The target is a cystatin-B-like protein from Rana temporaria.

Target sequence: MSDIGESEPKLCGGFTDPREPDSGDQTTLGKVKEQYVKKTKTNPGKFVAILVRSQVVNGTNYLFKVDIGEETCSHLLVYKPLPCRKQETCLVAFQLHKKMDEELKVFHKEDKNDTRE

Starting nanobody, numbered sequentially along the chain: QVQLVESGGGLVQAGGSLRLSCVVSGSISRLNITGWYRQAPGKQRELVAAIFGKGSTYYVDSVKGRFTISKDNAKKTVYLQMNSLKPEDTADYFCNLSSLLRGGQNVWGQGTQVTVSS

Predicted complex (target, then binder):
């Protein structure tokens, strides 16, 4: 009987609803800009988080809606480890060619980095 | 529908200041961003500064410390205070309001010209 109904509130498990980025969120996104450029082979003139969702894990997962200019966004999954870990903040996955108002849906590493949808 | 009207542009000497205003009329979506953009002749339109619904701000490096974006919710107005102006700041300045929600707004004003003489 390890599961007691609602013993695991959403605050501990799921991604938050979309919220406005703060300065800490922009700093976190900035740490993965180089990874984004290398993986996508693009050089965006604009790289600004405009929407964020977060999930508490051993560290924090972030879903960012990133304005890359030309009325186009990318959605990025970023992992920020706990400060005491040796890992660096990393870009886990991304989705390209998103519209400014396209819903920031949860996606995973297994969903492949591609430009479709 | 939402309309944006910019004002406050003009001719100013280098080192001078201007304050741009963007008056927003109509219904504004929740979770929005208002931004100031500029476009110099022969160049692409670029973001200058943005302000989110809760008041957090973003600036491009070239204007940090010189420009300040702010808003007055009662007047539905977003301001861009431009100090220590340089000839490189010469451009048409546009206000943009974007909704972050699905199916939301993306509205531009008609712009206001800023000319900085040396």
């Amino acid at each position: 009987m390890s599961d007691i109904g609602e013993s695991e509130p959403k605050l501990c498990g799921g991604f938050t609803d979309p919220r406005e980025p703060d300065s800490g969120d922009q700093t976190t996104l900035g740490k993965v800009k180089e990874q984004y450029v290398k993986k996508t082979k693009t050089n965006p003139g604009k790289f600004v988080a405009i929407l964020v969702r977060s999930q508490v894990v051993n560290g924090t997962n972030y879903l960012f809606k990133v304005d890359i200019g030309e009325e186009t966004c990318s959605h990025l999954l970023v992992y920020k480890p706990l400060p005491c870990r040796k890992q660096e903040t990393c870009l886990v996955a991304f989705q390209l060619h998103k519209k400014m108002d396209e819903e920031l849906k949860v996606f995973h590493k297994e969903d492949k980095n591609d430009t479709r949808e | 529908q939402v309309q944006l009207v910019e004002s406050g542009g003009g001719l100013v000497q280098a080192g001078g200041s201007l304050r741009l205003s963007c008056v927003v009329s109509g219904s504004i979506s929740r979770l929005n961003i208002t931004g100031w953009y500029r476009q110099a002749p022969g160049k692409q339109r670029e973001l200058v500064a943005a302000i989110f619904g809760k008041g957090s701000t973003y600036y491009v490096d070239s204007v940090k410390g010189r420009f300040t974006i702010s808003k007055d919710n009662a007047k539905k107005t977003v301001y861009l205070q431009m100090n220590s102006l340089k000839p490189e700041d010469t451009a048409d300045y546009f206000c943009n309001l974007s909704s972050l929600l699905r199916g939301g707004q993306n509205v531009w004003g008609q712009g206001t010209q800023v000319t900085v003489s040396s």

All structures and binding changes here are computed predictions, not measurements.

Is R102F in the nanobody's CDR3 harmful or helpful to the complex with the target?

Prediction: Harmful. Arg102 only grazes the target's Asp101 and Glu103, yet with phenylalanine there the model finds no reliable binding arrangement. A positive charge may suit this acidic patch even without close contact. The starting design remains the template, on which the next variant is built.

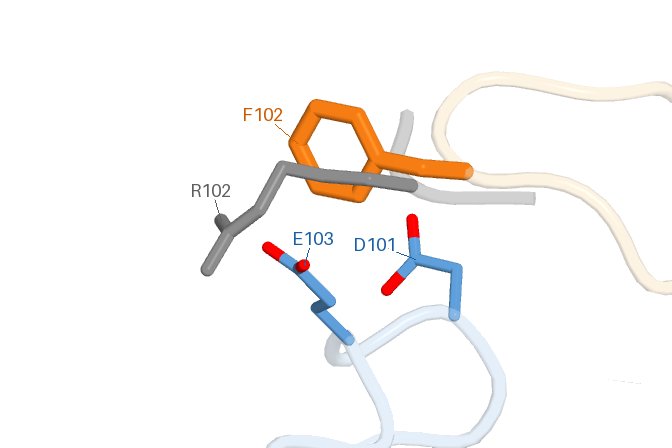
R102F near the target's Asp101 and Glu103, with the old side chain gray, the new one orange and target residues blue. Dashes in these pictures mark polar contacts in a single prediction; the text counts only contacts that most of the models share.

Can the variant with L100G and G104K, both in CDR3, out-bind the template?

Prediction: No, it falls short. The binder's Leu100 rests against the target's Ile50 and Leu51, while Gly104 just brushes the target's Asp101. The variant has no dependable placement. Losing leucine's hydrophobic contact is a plausible cause, but replacing a flexible glycine could also matter.

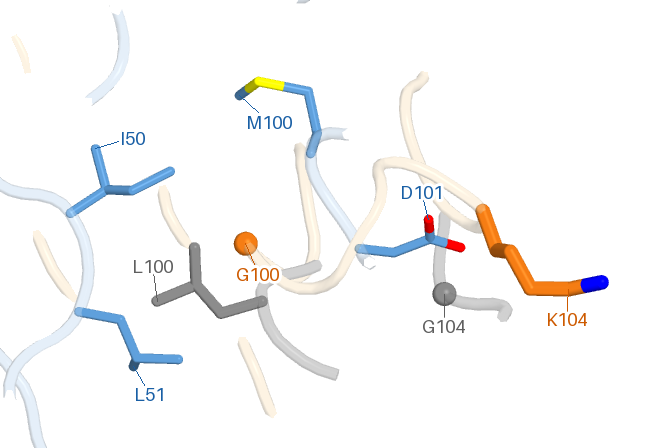
L100G and G104K, overlaid on the template's pose, with the target's Ile50, Leu51, Met100 and Asp101.

Is I33V together with L101K likely to be harmful to binding?

Prediction: Yes, likely harmful. Ile33 in CDR1 packs against the target's Ile50, and Leu101 in CDR3 hardly reaches the target's Asp101. Valine shortens a hydrophobic side chain and lysine adds a charge. The resulting complex is too uncertain to show which is responsible.

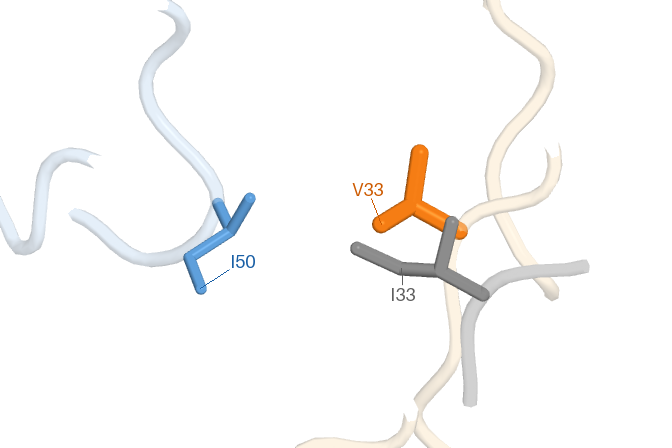
I33V beside the target's Ile50.

Is binding to the target enhanced by the K54R variant?

Prediction: No, essentially unaltered. Lys54 in CDR2 lies against the target's Glu20 and hydrogen-bonds to it through the backbone. Arginine keeps both interactions and the positive charge, so the two seem interchangeable. The template keeps lysine.

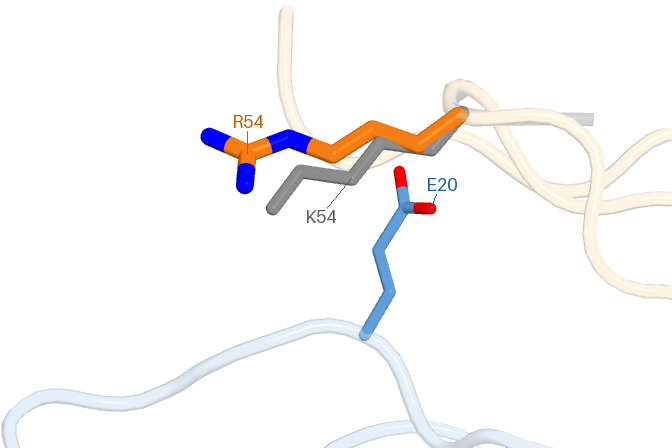
K54R beside the target's Glu20.

Are I33L and F52Y together harmful or helpful to the complex?

Prediction: Harmful. The binder's Ile33 contacts the target's Ile50, and Phe52 in CDR2 lies across the target's Glu20, Pro21 and Ile50. Leucine rearranges a branch and tyrosine adds a hydroxyl. Both look mild, yet no credible pose emerges, and this variant alone cannot separate their effects.

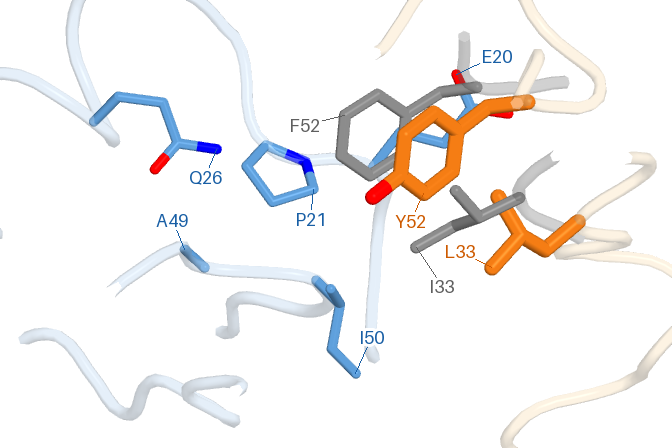
F52Y and I33L with the target's Glu20, Pro21, Gln26, Ala49 and Ile50.

Can the Y58Q variant out-bind the template?

Prediction: No, it falls short. Tyr58 in CDR2 leans on Val48 in a strand of the target. With glutamine the model cannot place the binder with confidence, suggesting that a broad ring covers this hydrophobic spot better than a flexible polar chain.

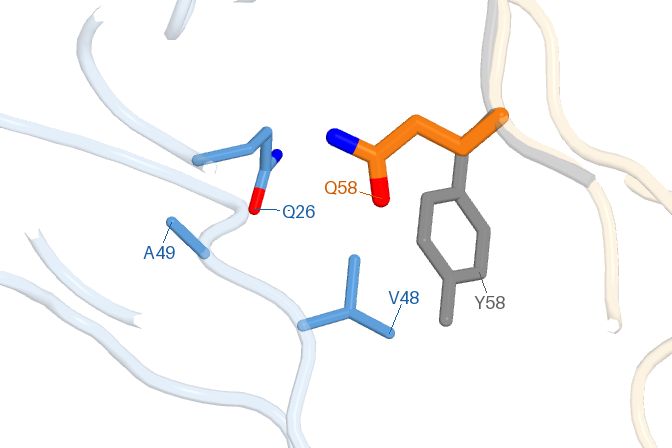
Y58Q, overlaid on the template's pose, with the target's Gln26, Val48 and Ala49.

Is G53R likely to be harmful to binding?

Prediction: Yes, likely harmful. The backbone of Gly53 in CDR2 hydrogen-bonds to the target's Glu20. Arginine offers a complementary charge, but leaves the docking uncertain. The loop may need glycine's small size or backbone freedom here.

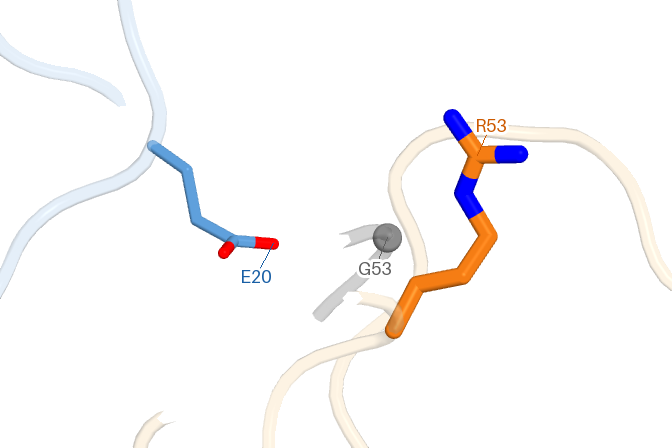
G53R beside the target's Glu20.

Is binding enhanced by the variant with S29P and S98L?

Prediction: Yes, greatly enhanced. Position 29 in CDR1 makes no lasting target contact as serine or proline. Ser98 in CDR3 makes none either, but Leu98 packs against the target's Met100 and Asp101.

The binder also shifts. Its Leu31 meets the target's Pro18, framework Arg45 forms a salt bridge with the target's Glu71, and Tyr58 reaches the target's Lys46. Hydrogen bonds from the binder's Gly53 to Glu20 and Ser56 to the Pro21 backbone are lost. Leucine may supply a hydrophobic anchor and proline may stiffen CDR1, but neither is tested alone. Both enter the template.

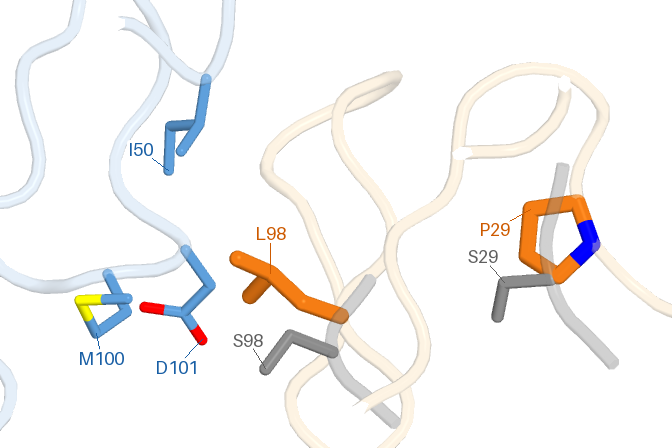
S98L and S29P with the target's Ile50, Met100 and Asp101.

Are F52W and S56R together harmful or helpful to the complex?

Prediction: Harmful. The binder's Trp52 keeps the phenylalanine's contacts with the target's Glu20 and Ile50 but loses Pro21. Also in CDR2, Ser56 only skims Glu20, whereas Arg56 lies against the target's Asp22. The larger ring may fit less well, though either replacement could be the cause.

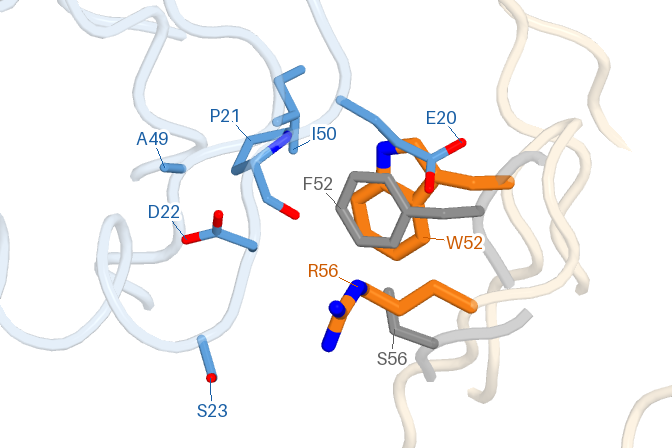
F52W and S56R with the target's Glu20, Pro21, Asp22 and Ile50.

Can the L31N variant out-bind the template?

Prediction: No, it falls far short. Leu31 in CDR1 nestles against the target's Pro18 and Arg19, and asparagine leaves no trustworthy pose. The side chains are similar in size, so the site probably needs nonpolar surface against the proline ring and the carbon stem of the arginine.

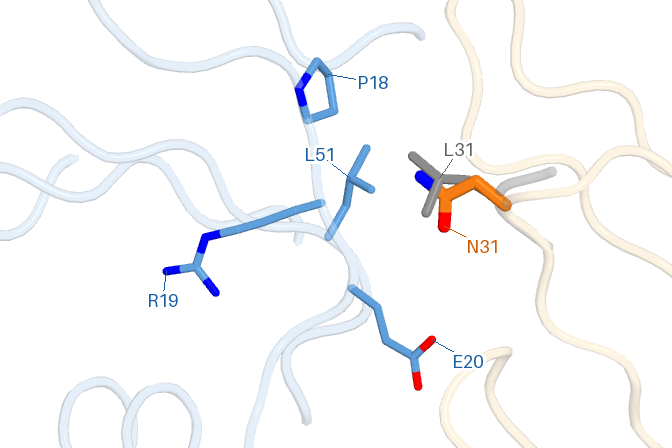
L31N, overlaid on the template's pose, with the target's Pro18, Arg19, Glu20 and Leu51.

Is L31Q together with G103N likely to be harmful to binding?

Prediction: Yes, likely very harmful. Glutamine again brings a polar amide to the binder position facing the target's Pro18 and Arg19, and the model settles on no clear complex. This agrees with L31N, although replacing Gly103 in CDR3, which has no persistent target contact, could contribute.

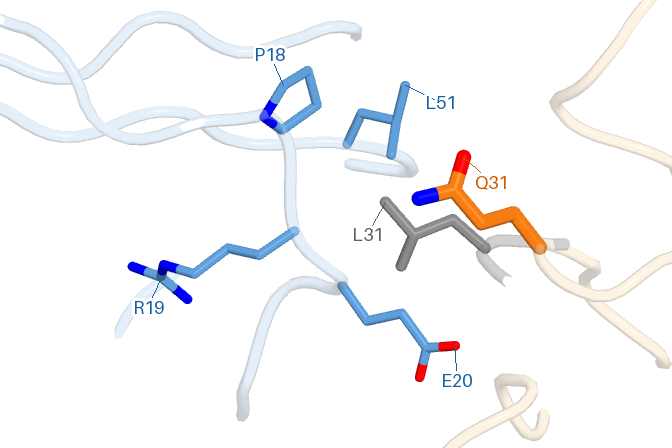
L31Q with the target's Pro18, Arg19, Glu20 and Leu51.

Is binding enhanced by the variant with I33W and L100Y?

Prediction: No, sharply diminished. The binder's Ile33 and Leu100 rest on the target's Ile50 and Leu51, respectively. With large rings at both positions, no convincing arrangement remains. Crowding over these neighboring target residues is plausible, but cannot be pinned on either ring.

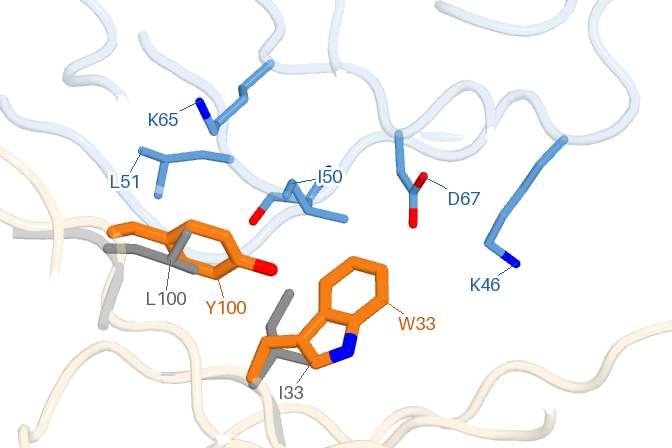
L100Y and I33W, overlaid on the template's pose, with the target's Lys46, Ile50, Leu51, Lys65 and Asp67.

Are F52Y and L101D together harmful or helpful to the complex?

Prediction: Very harmful. Tyrosine adds a hydroxyl to the binder ring lying on the target's Glu20, Pro21 and Ile50. Aspartate replaces the binder's Leu101, which has no stable contact, and brings negative charge toward a largely acidic surface. The placement becomes unreliable. Both F52Y variants fare worse, casting suspicion on the hydroxyl without isolating it.

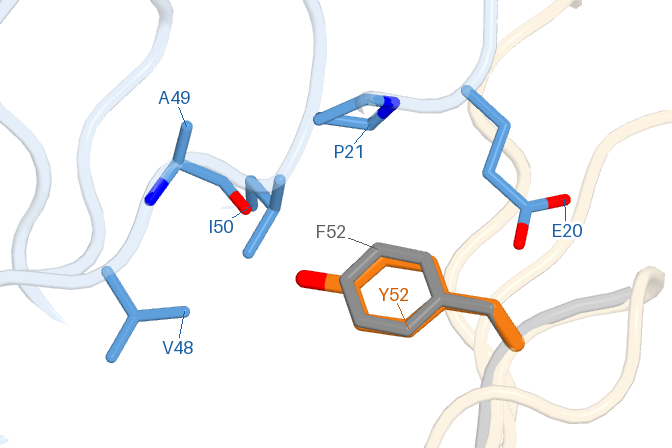
F52Y, overlaid on the template's pose, with the target's Glu20, Pro21, Val48, Ala49 and Ile50.

Can the variant with F52K and S56Y out-bind the template?

Prediction: No, it falls well short. Lysine puts a charged chain where the binder's Phe52 covers the target's Pro21 and Ile50, while tyrosine adds bulk where Ser56 scarcely meets the target's Glu20. No firm pose results. Any attraction between lysine and Glu20 apparently cannot offset the combined disruption.

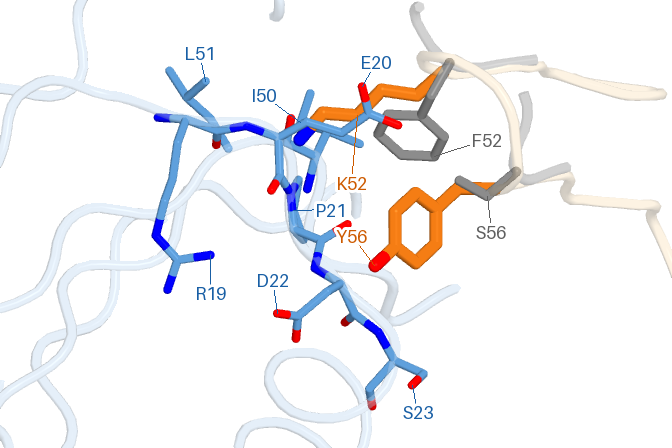
F52K and S56Y, overlaid on the template's pose, with target residues including Glu20, Pro21, Asp22 and Ile50.

Is F52V likely to be harmful to binding?

Prediction: Yes, likely very harmful. This replacement isolates binder position 52, and the model loses confidence in the complex. Valine is hydrophobic but probably too short to span the target's Glu20, Pro21 and Ile50 as the flat phenyl ring does.

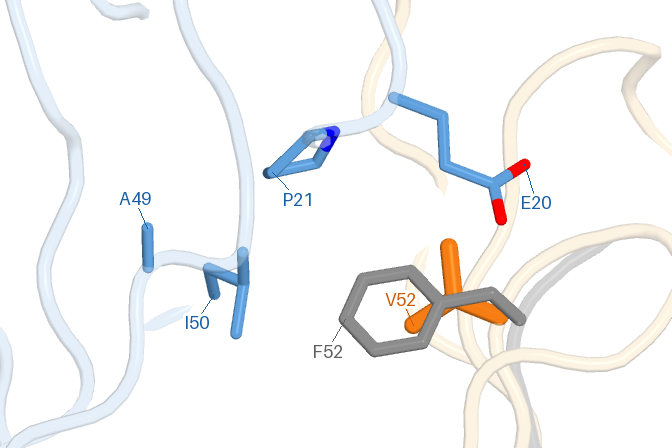
F52V, overlaid on the template's pose, with the target's Glu20, Pro21, Ala49 and Ile50.

Is binding enhanced by the L101G variant?

Prediction: Yes, enhanced. Neither leucine nor glycine at binder position 101 holds a contact with the target, though the binder's Gly53 regains its backbone hydrogen bond to the target's Glu20. Local contacts do not explain the gain; glycine may let CDR3 settle more easily. L101G joins the template.

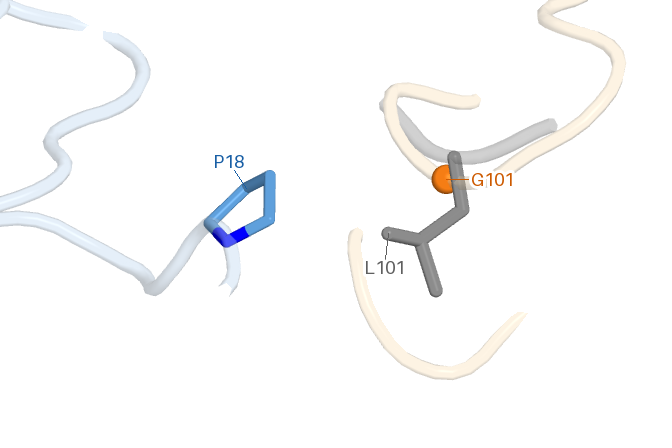
L101G with the target's Pro18.

Is I33L on its own harmful or helpful to the complex?

Prediction: Helpful. Like isoleucine, the binder's Leu33 packs against the target's Ile50. Elsewhere, the backbone of the binder's Tyr59 gains a hydrogen bond to the target's Lys46, while Leu47 loses contact with that lysine and Gly53 loses its bond to Glu20. The different branching may seat the binder better. The earlier setback with I33L may therefore reflect F52Y or the older template. I33L is carried forward.

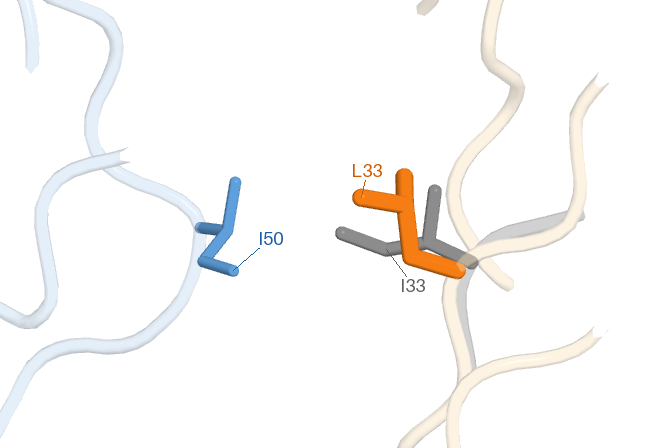
I33L beside the target's Ile50.

Can the L100F variant out-bind the template?

Prediction: No, it ties. The binder's Phe100 touches the same target residues as Leu100, namely Ile50, Leu51 and Lys65, and the binder's Leu31 now also reaches Leu51. The site seems to accept either hydrophobic shape, so a ring alone is unlikely to explain the result with I33W and L100Y. Leucine stays.

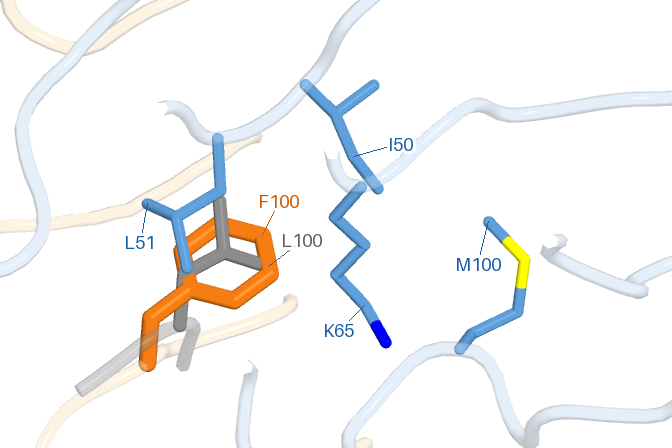
L100F with the target's Ile50, Leu51, Lys65 and Met100.

Is F52L together with K54V likely to be harmful to binding?

Prediction: Yes, likely very harmful. The binder's Leu52 only grazes the target's Glu20, Pro21 and Ile50, where phenylalanine packs closely. Val54 keeps the packing and backbone hydrogen bond to Glu20 but gives up the positive charge. The binder's Leu47 and Gly53 recover their contacts with Lys46 and Glu20, while Tyr59 loses its bond to Lys46. Looser packing at position 52 fits the F52V result, though the lost charge may also count.

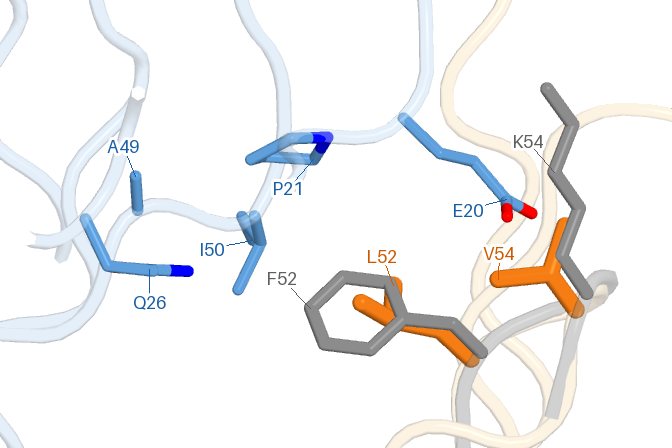
F52L and K54V with the target's Glu20, Pro21, Gln26, Ala49 and Ile50.

The best design overall carries S29P, I33L, S98L and L101G. It has a confidently modelled interface and is predicted to bind far better than the starting nanobody.

Final sequence: QVQLVESGGGLVQAGGSLRLSCVVSGSIPRLNLTGWYRQAPGKQRELVAAIFGKGSTYYVDSVKGRFTISKDNAKKTVYLQMNSLKPEDTADYFCNLLSLGRGGQNVWGQGTQVTVSS

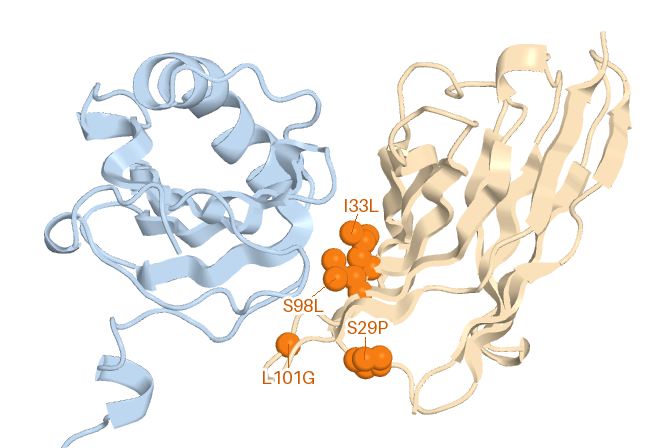
The final complex, with the target pale blue, the binder pale orange and side chains that differ from the start as orange spheres.

The predictions favor a binder that covers the target's Ile50 and its surroundings with well-fitted hydrophobic side chains. That means phenylalanine at binder position 52, reaching across to Glu20 and Pro21, leucine at 33, and leucine or phenylalanine at 100, extending to Leu51 and Lys65. The binder's Tyr58 covers the target's Lys46, Val48 and Ile50 and hydrogen-bonds to Asp67. On the flanks, Leu31 meets the target's Pro18 and Arg19, and Leu98, favored together with Pro29, meets the target's Met100 and Asp101.

Around this core, the models favor lysine or arginine at binder position 54 beside the target's Glu20, arginine at 102, and glycine at 53 and 101. Framework Arg45 pairs with the target's Glu71, against which Tyr37 and Trp108 also pack, and the Tyr59 backbone bonds to the target's Lys46. The predictions argue against polar amides at binder positions 31 and 58, arginine at 53 and phenylalanine at 102. They also discourage replacing Phe52, since every variant that does so is predicted to bind worse, although only valine is tested alone.